# A ranked series of nanobody variants against a Kunitz domain protein

The target was BPTI/Kunitz domain-containing protein 3 from Pinctada maxima.

Target sequence: QFDPSKWFMGSNLGGLQGFGVLPARCLNYLEAGYSRGNRLPSHRFFFNSTSGNCEQFVYYGRGGNRNNFRDVFKCMKSCGCKQQRNGGVPCNPPSQPVVRYYYDTFTKLCNTFQHTGCGGNSNHFKDWNDCFFTCGNGFET

Starting nanobody, numbered sequentially along the chain: QLQLVESGGGLVQAGGSMRLSCAASRNIGNFMLGWHRQAPGKQRELVAKILSGRIRYADSVKGRFTISRDNTKNTVYLQMNSLKVEDTAVYYCAARRVRSQKKYWGQGTQVTVSS

A model of the two together, with the target as the first chain:
Amino acid sequence: QFDPSKWFMGSNLGGLQGFGVLPARCLNYLEAGYSRGNRLPSHRFFFNSTSGNCEQFVYYGRGGNRNNFRDVFKCMKSCGCKQQRNGGVPCNPPSQPVVRYYYDTFTKLCNTFQHTGCGGNSNHFKDWNDCFFTCGNGFET
Amino acid sequence: QLQLVESGGGLVQAGGSMRLSCAASRNIGNFMLGWHRQAPGKQRELVAKILSGRIRYADSVKGRFTISRDNTKNTVYLQMNSLKVEDTAVYYCAARRVRSQKKYWGQGTQVTVSS
Repeated sequence: QFDPSKWFMGSNLGGLQGFGVLPARCLNYLEAGYSRGNRLPSHRFFFNSTSGNCEQFVYYGRGGNRNNFRDVFKCMKSCGCKQQRNGGVPCNPPSQPVVRYYYDTFTKLCNTFQHTGCGGNSNHFKDWNDCFFTCGNGFET
Repeated sequence: QLQLVESGGGLVQAGGSMRLSCAASRNIGNFMLGWHRQAPGKQRELVAKILSGRIRYADSVKGRFTISRDNTKNTVYLQMNSLKVEDTAVYYCAARRVRSQKKYWGQGTQVTVSS
């Protein structure tokens, strides 16, 4: 019994989104948690698989899931940088394509690609150094 | 080849301050620079990194530590304020040339924070 909708239900299927390369934690839906006791709300980041971006949310201190990061760089390193490059969508009004950078998980280097300037996902940088500073392995072997 | 030599470590009381220096043997303008630390029984962790004015800190040191660099002296610094016993570790200077996977590490300098 094949149900295509279950294959596109990110976080609920724990990495069963078919042929995606993203870690399962990146596919969890946003869970802001709940308040209990003396825990104070804090700002966190989650990977929004629909937008392809790491987005801020208010976390209430308890509960939730692993799609919850204390800073945007951890969210990008775990999720955003691992997306396949996306050249965007046609602009309205039309505009000329531009050269941008993406992180290539296979080569572990930043490379160029053509981008429309509109849409796409967060594996997308105007500057090689920004790409490498955000996504590169830094000082790991 | 690039050689990195840390200095400035030692013993300091909690609440105190200390400044680490890392001297590079050559120009560092096209390198990402960073400080890491390794406490006994723990994995080495990033403390701070800097590339072309971009800076990132570990959550545990934000607001207390400051990384900076002086390209004319080929030196990177770590100013550590409001030190805690948990900051006790061997601190390592690290460098990585942009567009390369080659990495360079110093020998480390011990920082001990006593209560």

All structures and binding effects described here were predicted by computation, and none was measured.

## Step 1: Arg56Tyr

Arg56, in the nanobody's CDR2, lay against target Phe73 and Phe133. Replacing it with tyrosine was predicted to improve binding, and this variant became the template.

Tyr56 kept both phenylalanine contacts and added packing and a hydrogen bond with target Asp71, although binder Asp59 lost its salt bridge to target Lys74. Tyrosine probably suited this spot by offering a ring to the aromatic neighbours and a hydroxyl to the carboxylate.

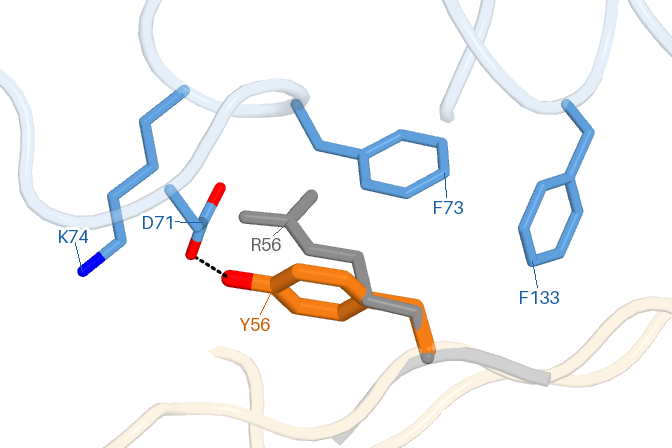
Arg56Tyr, with the old side chain in gray, the new one in orange, and target Asp71, Phe73, Lys74 and Phe133 in blue. These views use one predicted model apiece and draw its polar contacts as dashes; some don't hold up in repeat predictions, and the text doesn't count them.

## Step 2: Arg54Asn and Val98Leu

In CDR2, Arg54 formed salt bridges with target Asp127 and Asp130 and touched Asn129 and Phe133, while Val98 in CDR3 met target Trp128. With asparagine and leucine in their places, computed binding went up, and both mutations were carried forward.

Asn54 stayed on Phe133 and hydrogen-bonded to target Lys6 and Asp130, and Leu98 reached target Phe132 as well as Trp128. Binder Ser52 and Arg96 gained hydrogen bonds to target Asn129 and Asn137, respectively. Fuller coverage of the helix's aromatic residues may have helped, but the two contributions could not be separated.

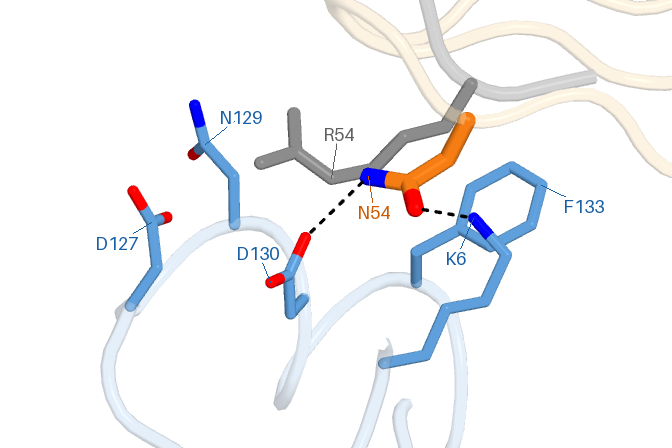
Arg54Asn beside target Lys6, Asp127, Asn129, Asp130 and Phe133.

## Step 3: Arg96Val

Arg96 in CDR3 rested on target Phe132 and Phe139 and hydrogen-bonded to Asn137 and the Gly138 backbone. Predicted binding was slightly improved by valine, which joined the template.

Val96 nestled against Phe132, Gly138 and Phe139. Binder Gln101 picked up Phe132 and a hydrogen bond to the target's Lys108 backbone, while binder Lys103 left Phe139 and moved its hydrogen bond from the backbone of target Glu140 to that of Gly138. A compact nonpolar residue seemed sufficient here, with neighbours supplying the polar contacts.

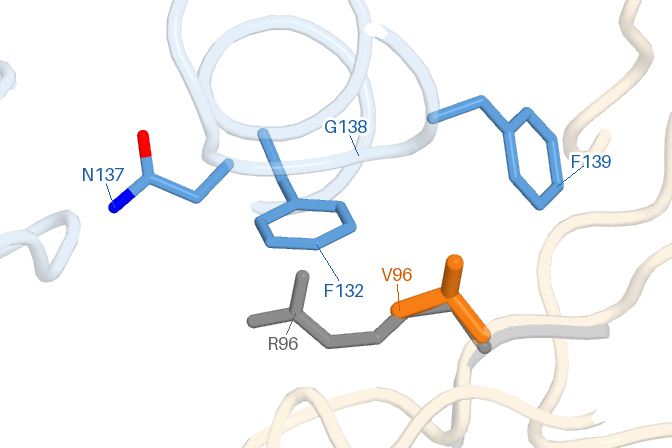
Arg96Val among target Phe132, Asn137, Gly138 and Phe139.

## Step 4: Ser52Asn and Ala94Lys

Ser52 in CDR2 hydrogen-bonded to target Asn129, and Ala94 in CDR3 touched target Phe139. Changing them to asparagine and lysine was predicted to impair binding, so the template was retained.

Asn52 only grazed Asn129. Lys94 kept Phe139 and bonded to the target's Gly138 backbone, but binder Lys103 lost its own bond there, and binder Lys49 came near the like charge of target Lys77. Either the lost serine bond or crowding by the larger lysine could have been responsible.

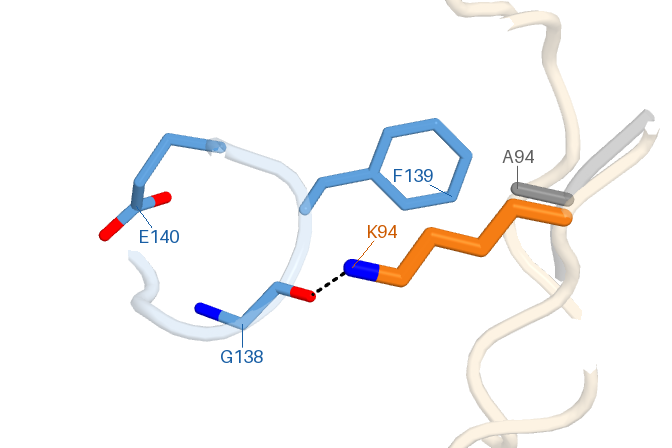
Ala94Lys with target Gly138, Phe139 and Glu140.

## Step 5: Met32Leu

Met32 in CDR1 spanned target Phe132, Phe133, Gly138 and Phe139. Computed binding went down slightly with leucine, and the mutation was dropped.

Leu32 no longer reached Phe132, and binder Val96 lost that ring too. A new salt bridge between binder Asp59 and target Arg70 did not compensate. Methionine's longer, flexible chain probably fitted among the rings better than a branched one.

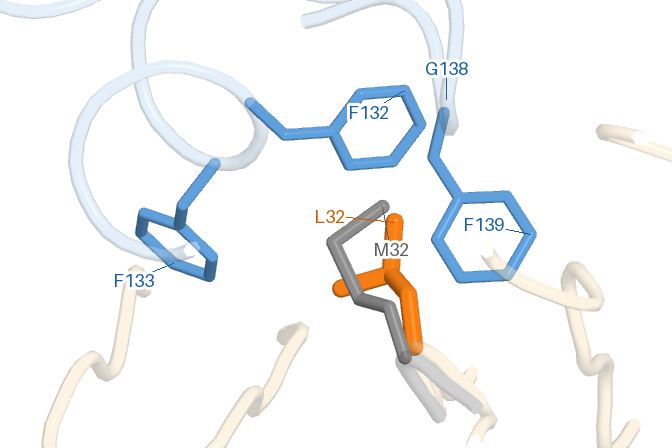
Met32Leu amid target Phe132, Phe133, Gly138 and Phe139.

## Step 6: Val96Ile and Arg99Pro

Within CDR3, Val96 contacted target Phe132, Gly138 and Phe139, and Arg99 leaned on target Trp128. Isoleucine and proline together reduced predicted binding, and neither was kept.

Ile96 retained Gly138 and Phe139 but lost Phe132, Pro99 made no lasting contact, and binder Gln101 lost its bond to target Lys108. Proline may have constrained the loop unfavourably, though this pair did not isolate its effect.

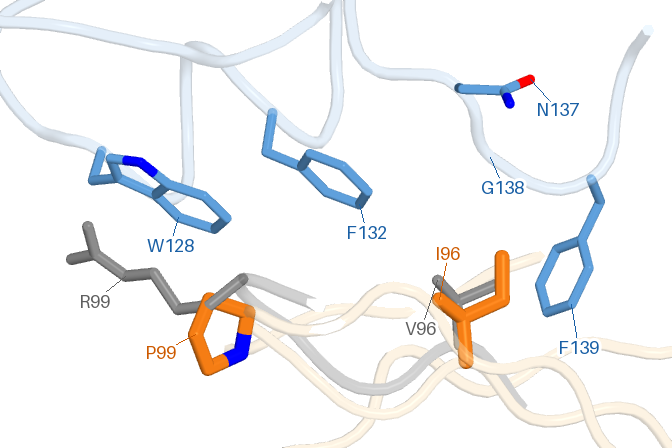
Val96Ile and Arg99Pro with target Trp128, Phe132, Asn137, Gly138 and Phe139.

## Step 7: Lys103Leu

Lys103 in CDR3 sat against target Gly138 and hydrogen-bonded to its backbone. With leucine, computed binding went down sharply, and the template kept its lysine.

The variant could not be placed reliably on the target, so its contacts were uninformative. Leucine's side chain cannot donate a hydrogen bond, which suggested that the polar link to this target loop mattered.

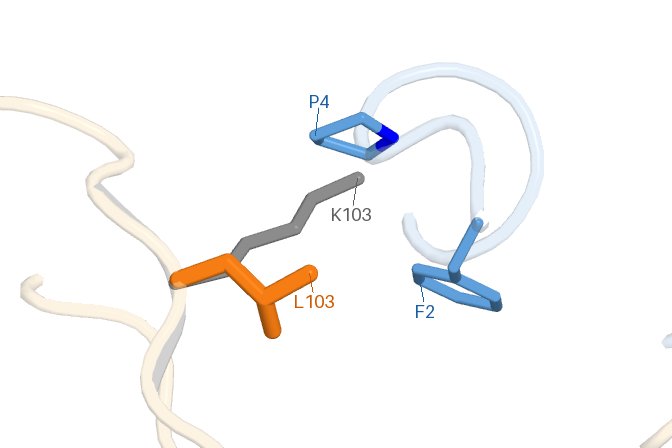
Lys103Leu, with the old binder superimposed on the new pose and target Phe2 and Pro4 drawn.

## Step 8: Asn54Leu and Val96Ile

Binder Asn54 hydrogen-bonded to target Asp130 and touched Phe133, while binder Val96 met target Phe132, Gly138 and Phe139. Leucine and isoleucine left predicted binding essentially unchanged, and the template stood.

Leu54 contacted target Pro4, Ser5, Asp130 and Phe133, and Ile96 preserved the valine's contacts. Added packing and new salt bridges elsewhere may have offset lost hydrogen bonds, including that from binder Ser52 to target Asn129. The tolerance of isoleucine here made proline the likelier cause in step 6.

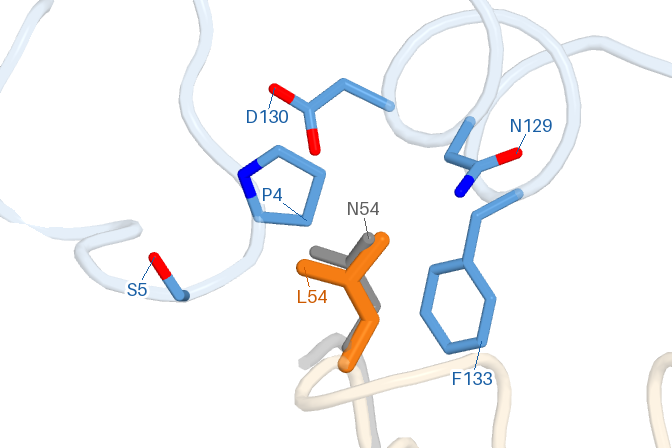
Asn54Leu near target Pro4, Ser5, Asn129, Asp130 and Phe133.

## Step 9: Asn54Leu and Arg99Gln

Leucine again replaced Asn54, the partner of target Asp130 and Phe133, while glutamine replaced Arg99 beside target Trp128. Computed binding hardly moved, and the pair was set aside.

Leu54 lay against target Phe2, Asn129 and Phe133, and Gln99 had no persistent partner. Binder Ser52 again lost its hydrogen bond, while binder Ile55 gained a backbone bond with Phe2. This looked like another even exchange.

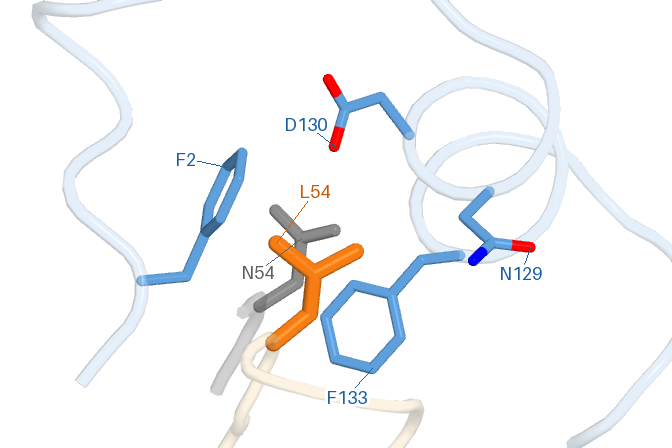
Asn54Leu with target Phe2, Asn129, Asp130 and Phe133.

## Step 10: Leu33Tyr and Val96Asp

Leu33 in CDR1 only brushed target Phe139, whereas binder Val96 lay against that ring, Phe132 and Gly138. Introducing tyrosine and aspartate was predicted to impair binding severely, and both were discarded.

No dependable model of the complex emerged. Burying a carboxylate among phenylalanines would carry a large desolvation cost, a plausible cause, although the bulkier Tyr33 might also have disturbed the nanobody.

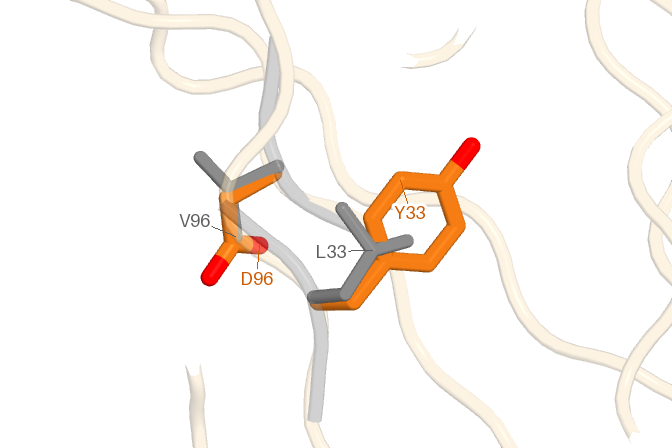
Val96Asp and Leu33Tyr, with the old binder overlaid on the new pose and no target residue near enough to draw.

## Step 11: Arg99Gln

Binder Arg99, which rested on target Trp128, was now changed to glutamine alone. Predicted binding stayed about level, and the template remained as it was.

Gln99 made no steady contact. Binder Gln101 lost its bond to target Lys108, while binder Lys49 gained a salt bridge to target Glu140. The arginine's contact with Trp128 apparently contributed little.

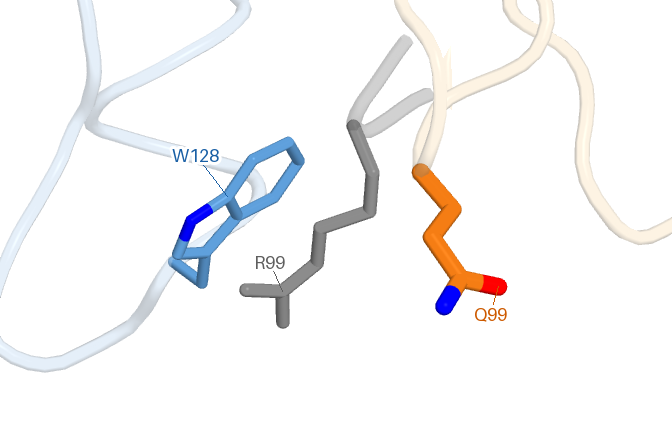
Arg99Gln and target Trp128.

## Step 12: Leu33Phe and Ala94Leu

Binder Leu33 skimmed target Phe139, and binder Ala94 sat directly against it. When they became phenylalanine and leucine, computed binding went down, so neither was adopted.

Phe33 still scarcely reached Phe139, and Leu94 kept its contact. As in step 4, binder Lys103 lost its bond to target Gly138 and binder Lys49 approached target Lys77. The recurrence suggested that bulk at position 94 shifted the interface, although both variants carried a second mutation.

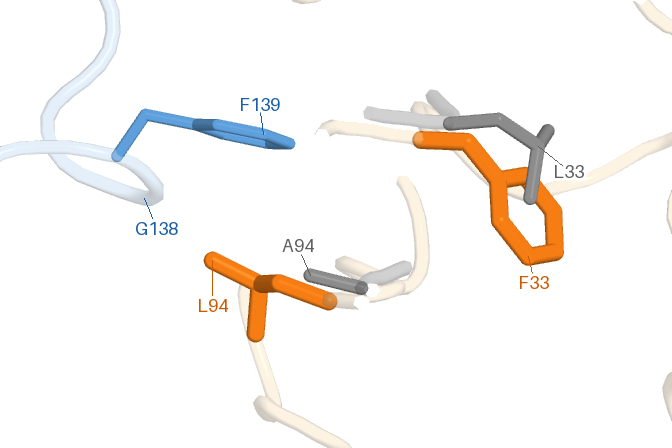
Ala94Leu and Leu33Phe beside target Gly138 and Phe139.

## Step 13: Arg99Val

Valine was next to replace binder Arg99 against target Trp128. Predicted binding was about the same, and arginine stayed in the template.

Val99 maintained the tryptophan contact, and framework His36 and Arg44 gained hydrogen bonds with target Phe139 and Thr141. Since arginine, glutamine and valine fared alike, position 99 seemed to need neither charge nor length.

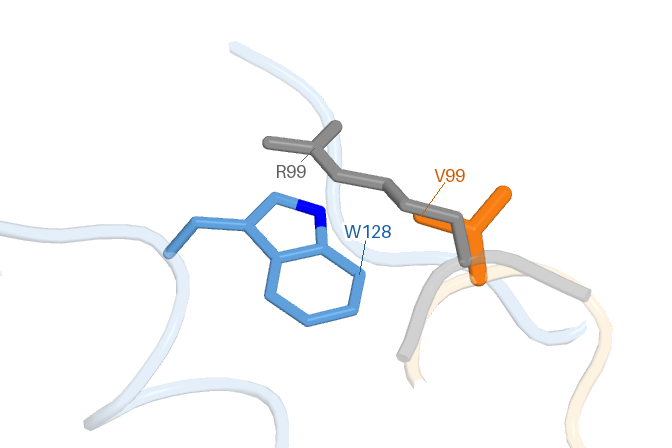
Arg99Val next to target Trp128.

## Step 14: Asn30Asp and Asn54Leu

Asn30 in CDR1 had no stable target contact, while binder Asn54 engaged target Asp130 and Phe133. Aspartate and leucine made no appreciable difference to computed binding and were not carried forward.

Asp30 likewise found no partner, probably explaining why its charge was tolerated. Leu54 touched target Asn129, Asp130 and Phe133, again apparently trading hydrogen bonds for packing.

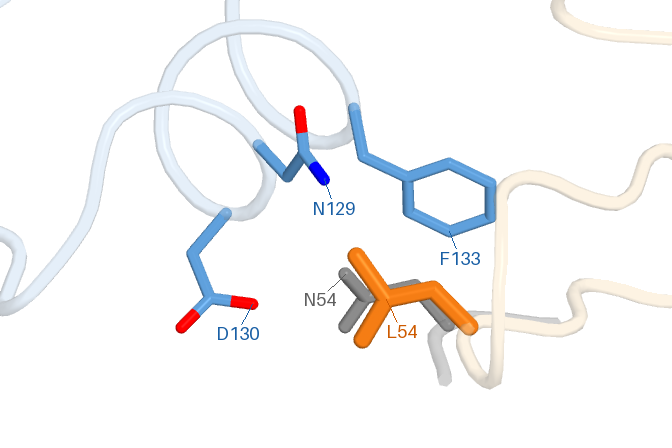
Asn54Leu alongside target Asn129, Asp130 and Phe133.

## Step 15: Lys49Asn

Lys49 in CDR2 lay along target Phe133 and Phe139 and hydrogen-bonded to the Phe133 backbone. Predicted binding was greatly reduced by asparagine, and the mutation was rejected.

The variant's position on the target was too uncertain to interpret. Asparagine was presumably too short to reproduce lysine's combination of a hydrocarbon stem against the rings and an amino group at the backbone.

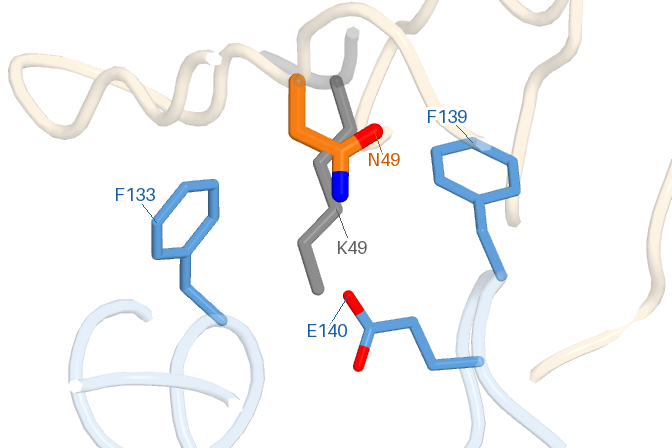
Lys49Asn, with the old binder laid over the new pose and target Phe133, Phe139 and Glu140 drawn.

## The final design and what the target favoured

The best design was the template from step 3, carrying Arg54Asn, Arg56Tyr, Arg96Val and Val98Leu. Its predicted binding was far better than that of the start, and its interface was modelled with moderate confidence.

Final sequence: QLQLVESGGGLVQAGGSMRLSCAASRNIGNFMLGWHRQAPGKQRELVAKILSGNIYYADSVKGRFTISRDNTKNTVYLQMNSLKVEDTAVYYCAAVRLRSQKKYWGQGTQVTVSS

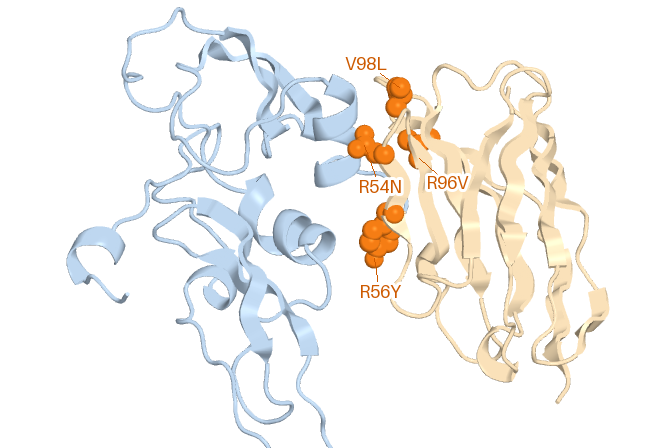
The whole final complex, with the target in pale blue, the binder in pale orange and side chains that differ from the start as orange spheres.

The predictions favoured nonpolar coverage of target Trp128, Phe132, Phe133 and Phe139. On the binder, that meant flexible methionine at 32, a compact aliphatic residue at 96 and, on evidence from paired mutations, alanine at 94 and leucine at 98. Tyrosine at 56 suited the mixed patch around target Asp71 and Phe73.

They also favoured keeping binder Lys49 and Lys103, long donors that reached the target backbone, and perhaps Ser52. Position 54 accepted asparagine or leucine, and 99 was fairly permissive. The changes to avoid were the tested replacements of either lysine and, less certainly because they came in pairs, bulk at 94, aromatics at 33, negative charge at 96 and proline at 99.